# Swapping nanobody residues against a thioesterase

The target is the Tol-pal system-associated acyl-CoA thioesterase from Pseudomonadota.

Target sequence: MPAFPEDSVFAHPVRVYYQDTDTGGVVYHASYLNFLERARYEWLRDIGFSVDFLIKEHKTIFLIRSLSIEYFKPAVLDDLLQVTVKVVDMGRSHITLSQQVIRDQVNLVSATIHVVCVSVDNLRPIRIPIPLLQRINP

Starting nanobody, numbered sequentially along the chain: DVQLQESGGGLVQAGGSLRLSCAASGSIHSFLLTGWWRQAPGKEREFVARITRGGDTALADSVKGRFTISIDSAENTLALQMNRLKPEDTAVYYCFAVNSYLYWGQGTQVTVSS

Co-folded model of the target and the binder:
């Protein structure tokens, strides 16, 4: 199953370590959530909006409203994975992301993540910071 | 899974002080934001205070100057120091913490009598 990212798709490498796996060297289902999260943080950093910067300069955090995940094939100890991040929909205060975990161009895991932009002051939804919006959708 | 547990609530006379603590099942420093909300009987839950990972704090106007929010690294807890308590501070106090998800504690009762 080819899972080759397009020219605008961010990908972050993740090496599978013992802590990610069961005793047989197979990655725990929950470990994929950590790989996906790390890639999202690195994606934000890559476009100039680290988590700390968003909090400090825009009083903004992203909360996951919902996440769906499908497991096709397992990753194993010492695999080098590519974890992608792609924006597939965007509203005033929310972003829908599509992510894949890929080994050697084979899609192992797919996820859809719905995030909401909220204020650090009251946890209510707020508009995505304009500078961030411009970087995602120039 | 994240679990939050409040402690330190109780009955206190007006003008007194209490210190609430919130313990997390993991490191308190792993959260982007932690804080407190409260709910008085028959009222909606209201914001009290929050602290960011970088140490920036905000408090509700009704408690500014009386309450202080802090993280106790040695105890791995979030704390709320409540001074000069008033009967209107009577409520169940809920700890919250945020990473990619929002987590709530089960609450601790604070009762301030005249």
């Amino acid at each position: 199953m080819p899972a080759f990212p397009e020219d605008s798709v961010f990908a972050h490498p993740v090496r599978v370590y013992y802590q990610d796996t069961d005793t047989g060297g197979v990655v725990y289902h929950a470990s994929y959530l950590n790989f996906l999260e790390r890639a999202r943080y690195e994606w934000l950093r890559d476009i100039g909006f680290s988590v700390d910067f968003l909090i400090k300069e825009h009083k903004t955090i992203f909360l996951i409203r919902s996440l769906s995940i499908e497991y096709f094939k397992p990753a194993v100890l010492d695999d080098l994975l590519q974890v992608t991040v792609k924006v597939v929909d965007m509203g005033r205060s929310h972003i829908t992301l599509s992510q894949q975990v890929i080994r050697d161009q084979v899609n192992l895991v797919s996820a859809t993540i719905h995030v909401v932009c909220v204020s650090v002051d009251n946890l209510r939804p707020i508009r995505i910071p304009i500078p961030l919006l411009q970087r995602i959708n120039p | 899974d994240v679990q939050l547990q409040e402690s330190g609530g109780g009955l206190v006379q007006a003008g007194g002080s209490l210190r609430l603590s919130c313990a997390a099942s993991g490191s308190i420093h792993s959260f982007l934001l932690t804080g407190w909300w409260r709910q008085a009987p028959g009222k909606e839950r209201e914001f009290v205070a929050r602290i960011t990972r970088g140490g920036d704090t905000a408090l509700a106007d009704s408690v500014k100057g009386r309450f202080t929010i802090s993280i106790d690294s040695a105890e791995n807890t979030l704390a709320l120091q409540m001074n000069r308590l008033k009967p209107e501070d009577t409520a169940v106090y809920y700890c919250f913490a945020v990473n990619s998800y929002l987590y709530w504690g089960q609450g601790t009762q604070v009762t301030v009598s005249s």

All structures and binding outcomes here are computed predictions rather than measurements.

## Variant 1

What does R50M, in the binder's CDR2, do to binding?

Prediction: It is expected to weaken binding greatly. Binder R50 forms a salt bridge with target D121 and a hydrogen bond to the backbone of target V120. Methionine can make neither, and no reliable complex emerges. These bonds apparently outweigh any repulsion from nearby target K59.

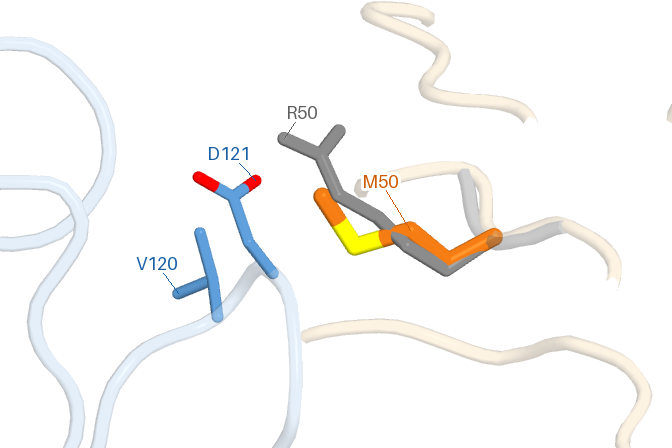
R50M laid onto the earlier pose, with the old side chain gray, the new one orange and target V120 and D121 blue. The close-ups each come from a single predicted structure, whose polar contacts are dashed; the text follows the consensus of the predictions, so the two can differ.

## Variant 2

How does the binder fare with T52Y in CDR2 and V98Y in CDR3?

Prediction: It comes out far behind, without a dependable docking position. Binder T52 rests against target I55, and binder V98 against target I61. Tyrosine may be too bulky at one or both sites.

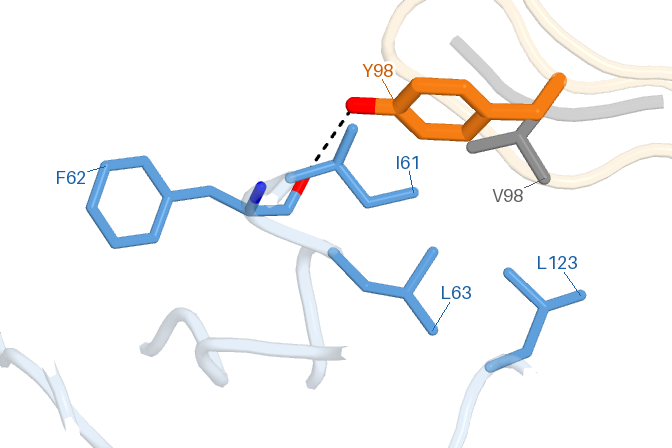
V98Y with target I61, F62, L63 and L123.

## Variant 3

What follows from the binder swaps L33I in CDR1 and N99V in CDR3?

Prediction: A much weaker binder is expected, and its placement is uncertain. Binder L33 lies against target V120, while binder N99 only grazes target F62 and L63. Both replacements branch close to the backbone and might distort their loops, but the contacts do not settle the cause.

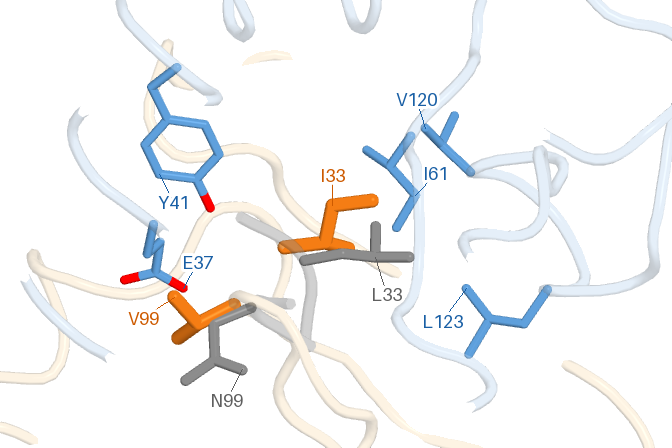
L33I and N99V with target E37, Y41, I61, V120 and L123.

## Variant 4

What happens when the binder takes H29S in CDR1, A58D in CDR2, and Y101G and L102G in CDR3?

Prediction: Binding is predicted to weaken sharply, with no convincing complex. The glycines remove side chains that cover target I64 and L123, and binder D58 could bring negative charge near target D121. Either effect might contribute. Binder H29 has no lasting contact to lose.

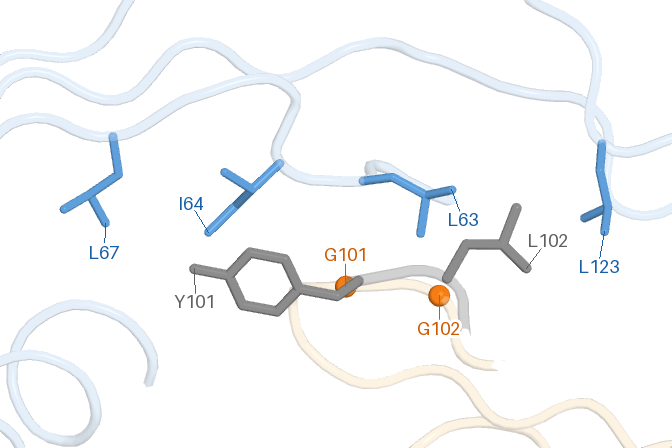
Y101G and L102G with target L63, I64, L67 and L123.

## Variant 5

How does L102I, in the binder's CDR3, compare?

Prediction: It comes out about level, so the starting sequence remains the working design. Isoleucine keeps leucine's contact with target L123 and adds target L63, while binder V98 also reaches L123. The extra contacts bring no clear gain.

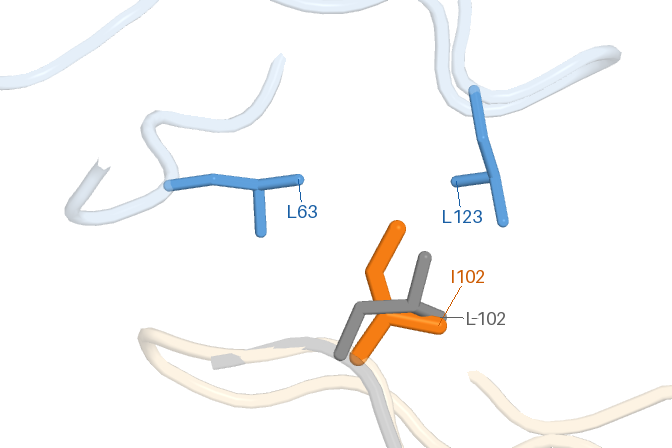
L102I with target L63 and L123.

## Variant 6

What is the effect of F96I, S100Y, Y101W and L102D, all in the binder's CDR3?

Prediction: This variant is expected to bind far more weakly and cannot be placed reliably. Binder S100 hydrogen-bonds to target E37 and pairs backbone to backbone with target I64, a site that tyrosine may crowd. Binder F96 and L102 both meet nonpolar target L123, a poor partner for aspartate. No single swap can be blamed.

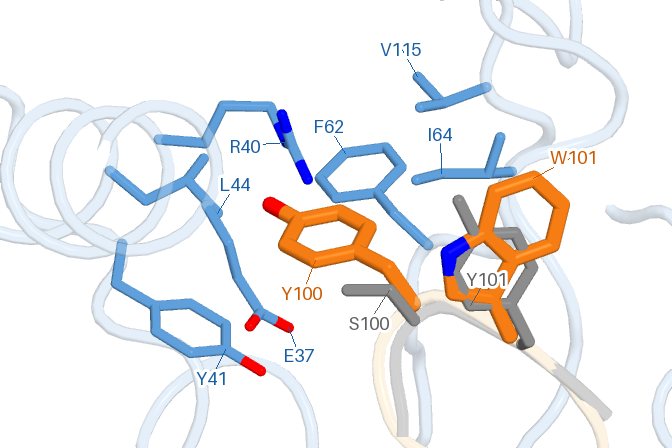
S100Y and Y101W with target residues including E37, R40, Y41 and I64.

## Variant 7

Where does the binder stand with R50M in CDR2 and S100H in CDR3?

Prediction: It falls far behind, with no trustworthy bound structure. R50M alone produces a similar result, so this variant says little about histidine in place of the serine beside target E37 and I64.

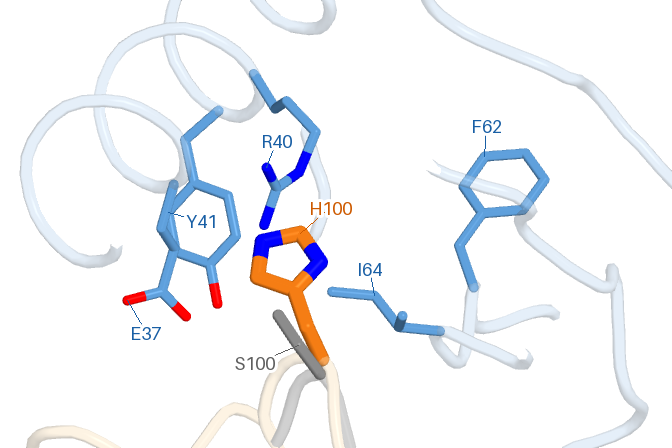
S100H with target E37, R40, Y41, F62 and I64.

## Variant 8

What does G54L, in the binder's CDR2, change?

Prediction: It is predicted to strengthen binding and joins the working design. Glycine makes no lasting contact, whereas leucine lies against D52 and K56 on a target helix. Even charged residues offer carbon atoms for packing, and covering them probably outweighs the contact that binder L32 loses with target I55.

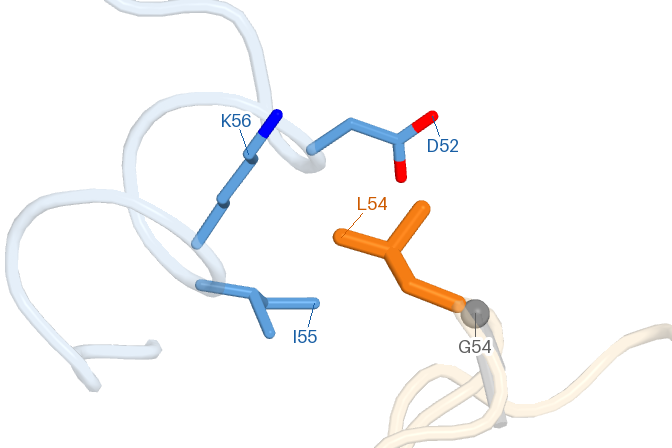
G54L with target D52, I55 and K56.

## Variant 9

How do F96L and Y101F, in the binder's CDR3, affect the working design?

Prediction: The pair comes out ahead and is carried forward. Lacking the hydroxyl, binder F101 keeps target I64 and adds target L67, both nonpolar. The smaller binder L96 only brushes target L123, which framework W37 of the binder now contacts.

Elsewhere, binder L54 gains target I55, binder V98 loses target I61, and binder S100 trades a hydrogen bond with target Y41 for one with target R40. Binder R50 also no longer sits near the like charge of target K59. The benefit cannot be assigned to either swap alone.

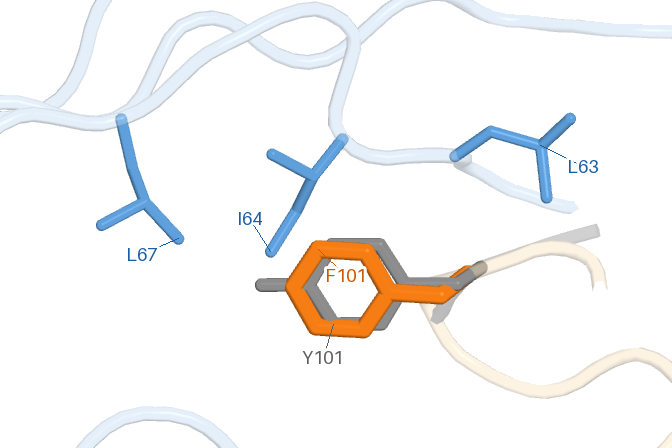
Y101F with target L63, I64 and L67.

## Variant 10

What results from the binder swaps L54M in CDR2 and S100R, F101Y and L102Y in CDR3?

Prediction: Much weaker binding is expected, and no reliable complex forms. Binder S100 hydrogen-bonds to target E37 and R40, so a long, positive arginine might crowd that site or repel R40. The other swaps alter side chains resting on the target helix around I55 and on target L63, I64 and L67, leaving the cause open.

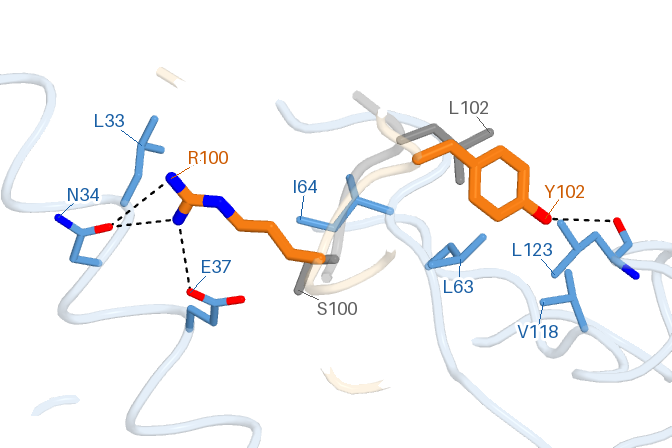
S100R and L102Y with target residues including E37, L63, I64 and L123.

## Variant 11

How does the binder respond to R50N, T52P and D56V in CDR2, plus S100N in CDR3?

Prediction: It lands far behind the working design. Binder N50 keeps the hydrogen bond to target V120 but loses the packing there and the salt bridge to target D121, a plausible cost. Binder P52 only skims target I55, and binder L54 loses that contact. Binder N100 retains the bonds to target R40 and I64, but not the one to E37. Binder position 56 has no lasting contact either way.

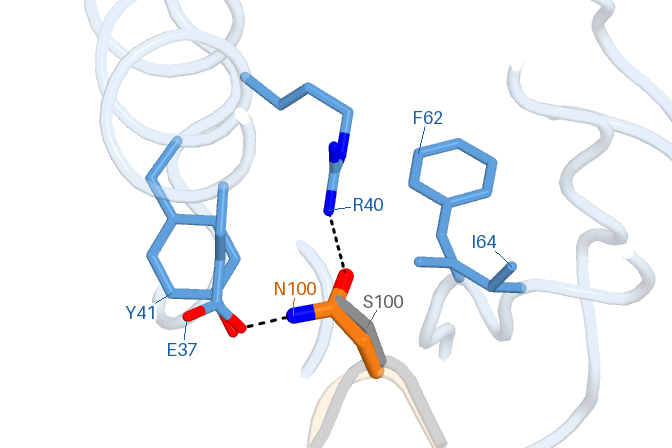
S100N with target E37, R40, Y41, F62 and I64.

## Variant 12

What do A58K in CDR2 and V98A, N99Y and F101Y in CDR3 do to the binder?

Prediction: Together they are predicted to strengthen binding, and all enter the working design. Binder Y99 settles against target E37 and Y41, and binder K58 against target D121, where the old residues made only glancing contact. This added coverage may explain the gain, though no swap is isolated.

Binder A98 touches the target only lightly, like the valine it replaces, and binder Y101 keeps target I64 but loses L67. Binder L96 now meets target L123, while binder S100 switches a hydrogen bond from target R40 back to Y41.

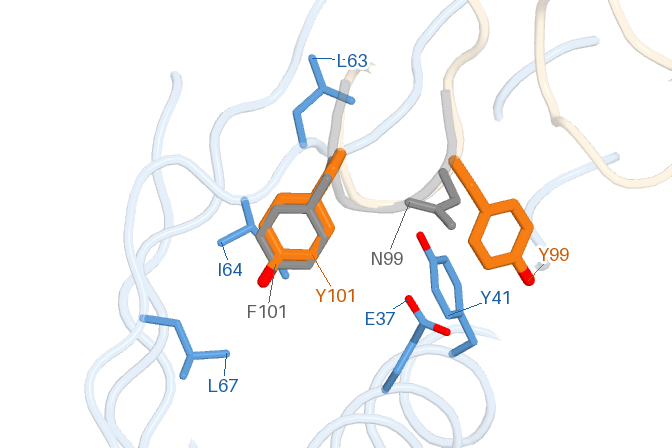
N99Y and F101Y with target E37, Y41, L63, I64 and L67.

## Variant 13

What is the outcome of L32M in the binder's CDR1 with R53G in its CDR2?

Prediction: The variant is expected to be a far weaker binder. Glycine gives up the arginine's salt bridge with target D52 and its contact with target I55, and neighbouring binder residues lose packing against target I55 and V120. Binder M32 keeps leucine's contacts and adds target Y41, and binder K58 gains a salt bridge to target D121. R53G therefore seems the likelier cause, although it is not tested alone.

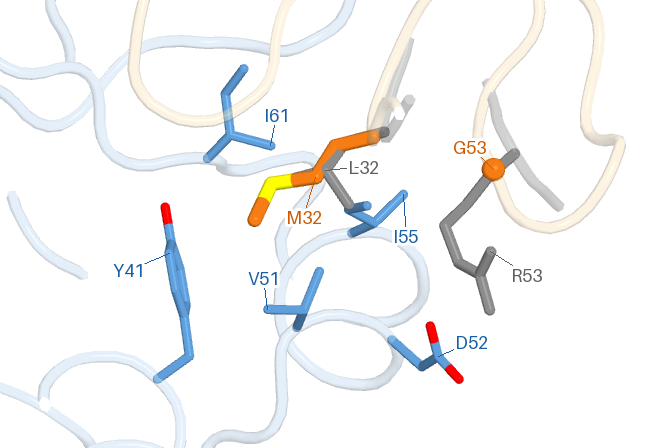
L32M and R53G with target Y41, V51, D52, I55 and I61.

## Variant 14

How does the binder do with L33N in CDR1, K58F in CDR2, and Y99W and Y101W in CDR3?

Prediction: It comes out far behind, with no credible placement. L33N puts a polar group where leucine meets target V120 and L123, and K58F removes a positive charge beside target D121. The tryptophans may also be too large against target E37, Y41 and I64. Any of these could contribute.

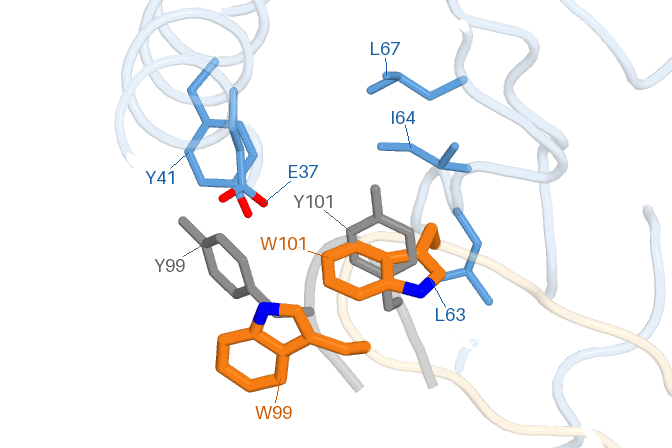
Y99W and Y101W with target E37, Y41, L63, I64 and L67.

## Variant 15

What does L96A, in the binder's CDR3, do to binding?

Prediction: Binding is expected to stay about the same, and the swap is not kept. Alanine loses leucine's contact with target L123, while binder F47 picks up target N122. Other binder residues still cover L123, which may explain the tolerance.

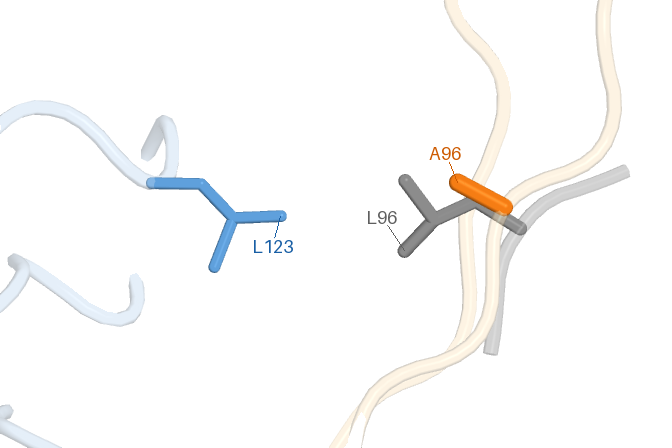
L96A with target L123.

## What this target wants from a binder

The best design is variant 12, which differs from the start by G54L, A58K, F96L, V98A and N99Y and is predicted to bind far more strongly.

Final sequence: DVQLQESGGGLVQAGGSLRLSCAASGSIHSFLLTGWWRQAPGKEREFVARITRLGDTKLADSVKGRFTISIDSAENTLALQMNRLKPEDTAVYYCLAAYSYLYWGQGTQVTVSS

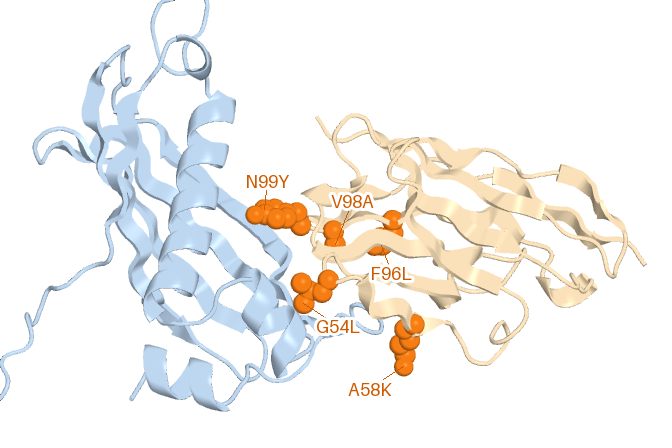
The final complex, with the target pale blue, the binder pale orange and side chains that differ from the start as orange spheres.

In the binder's CDR2, the predictions favor arginine at 50 for target V120 and D121, and leucine at 54 against the target helix at D52, I55 and K56. Single swaps support both. Combined swaps suggest keeping arginine at 53 for target D52, threonine at 52 for target I55, and lysine at 58 beside target D121.

In CDR3, again on combined evidence, they favor tyrosine at 99 against target E37 and Y41, a small hydrogen-bonding serine at 100 paired with the target strand at I64, and tyrosine or phenylalanine at 101. Binder leucines 32, 33 and 102 cover the nonpolar surface formed by target V51, I55, I61, L63, V120 and L123. Isoleucine is tolerated at binder position 102, as is alanine at 96.

The predictions argue against removing either of the binder's arginines at 50 and 53. More tentatively, they disfavor enlarging its S100, placing tryptophan at 99 or 101, and replacing its nonpolar contact residues with glycine, asparagine or aspartate.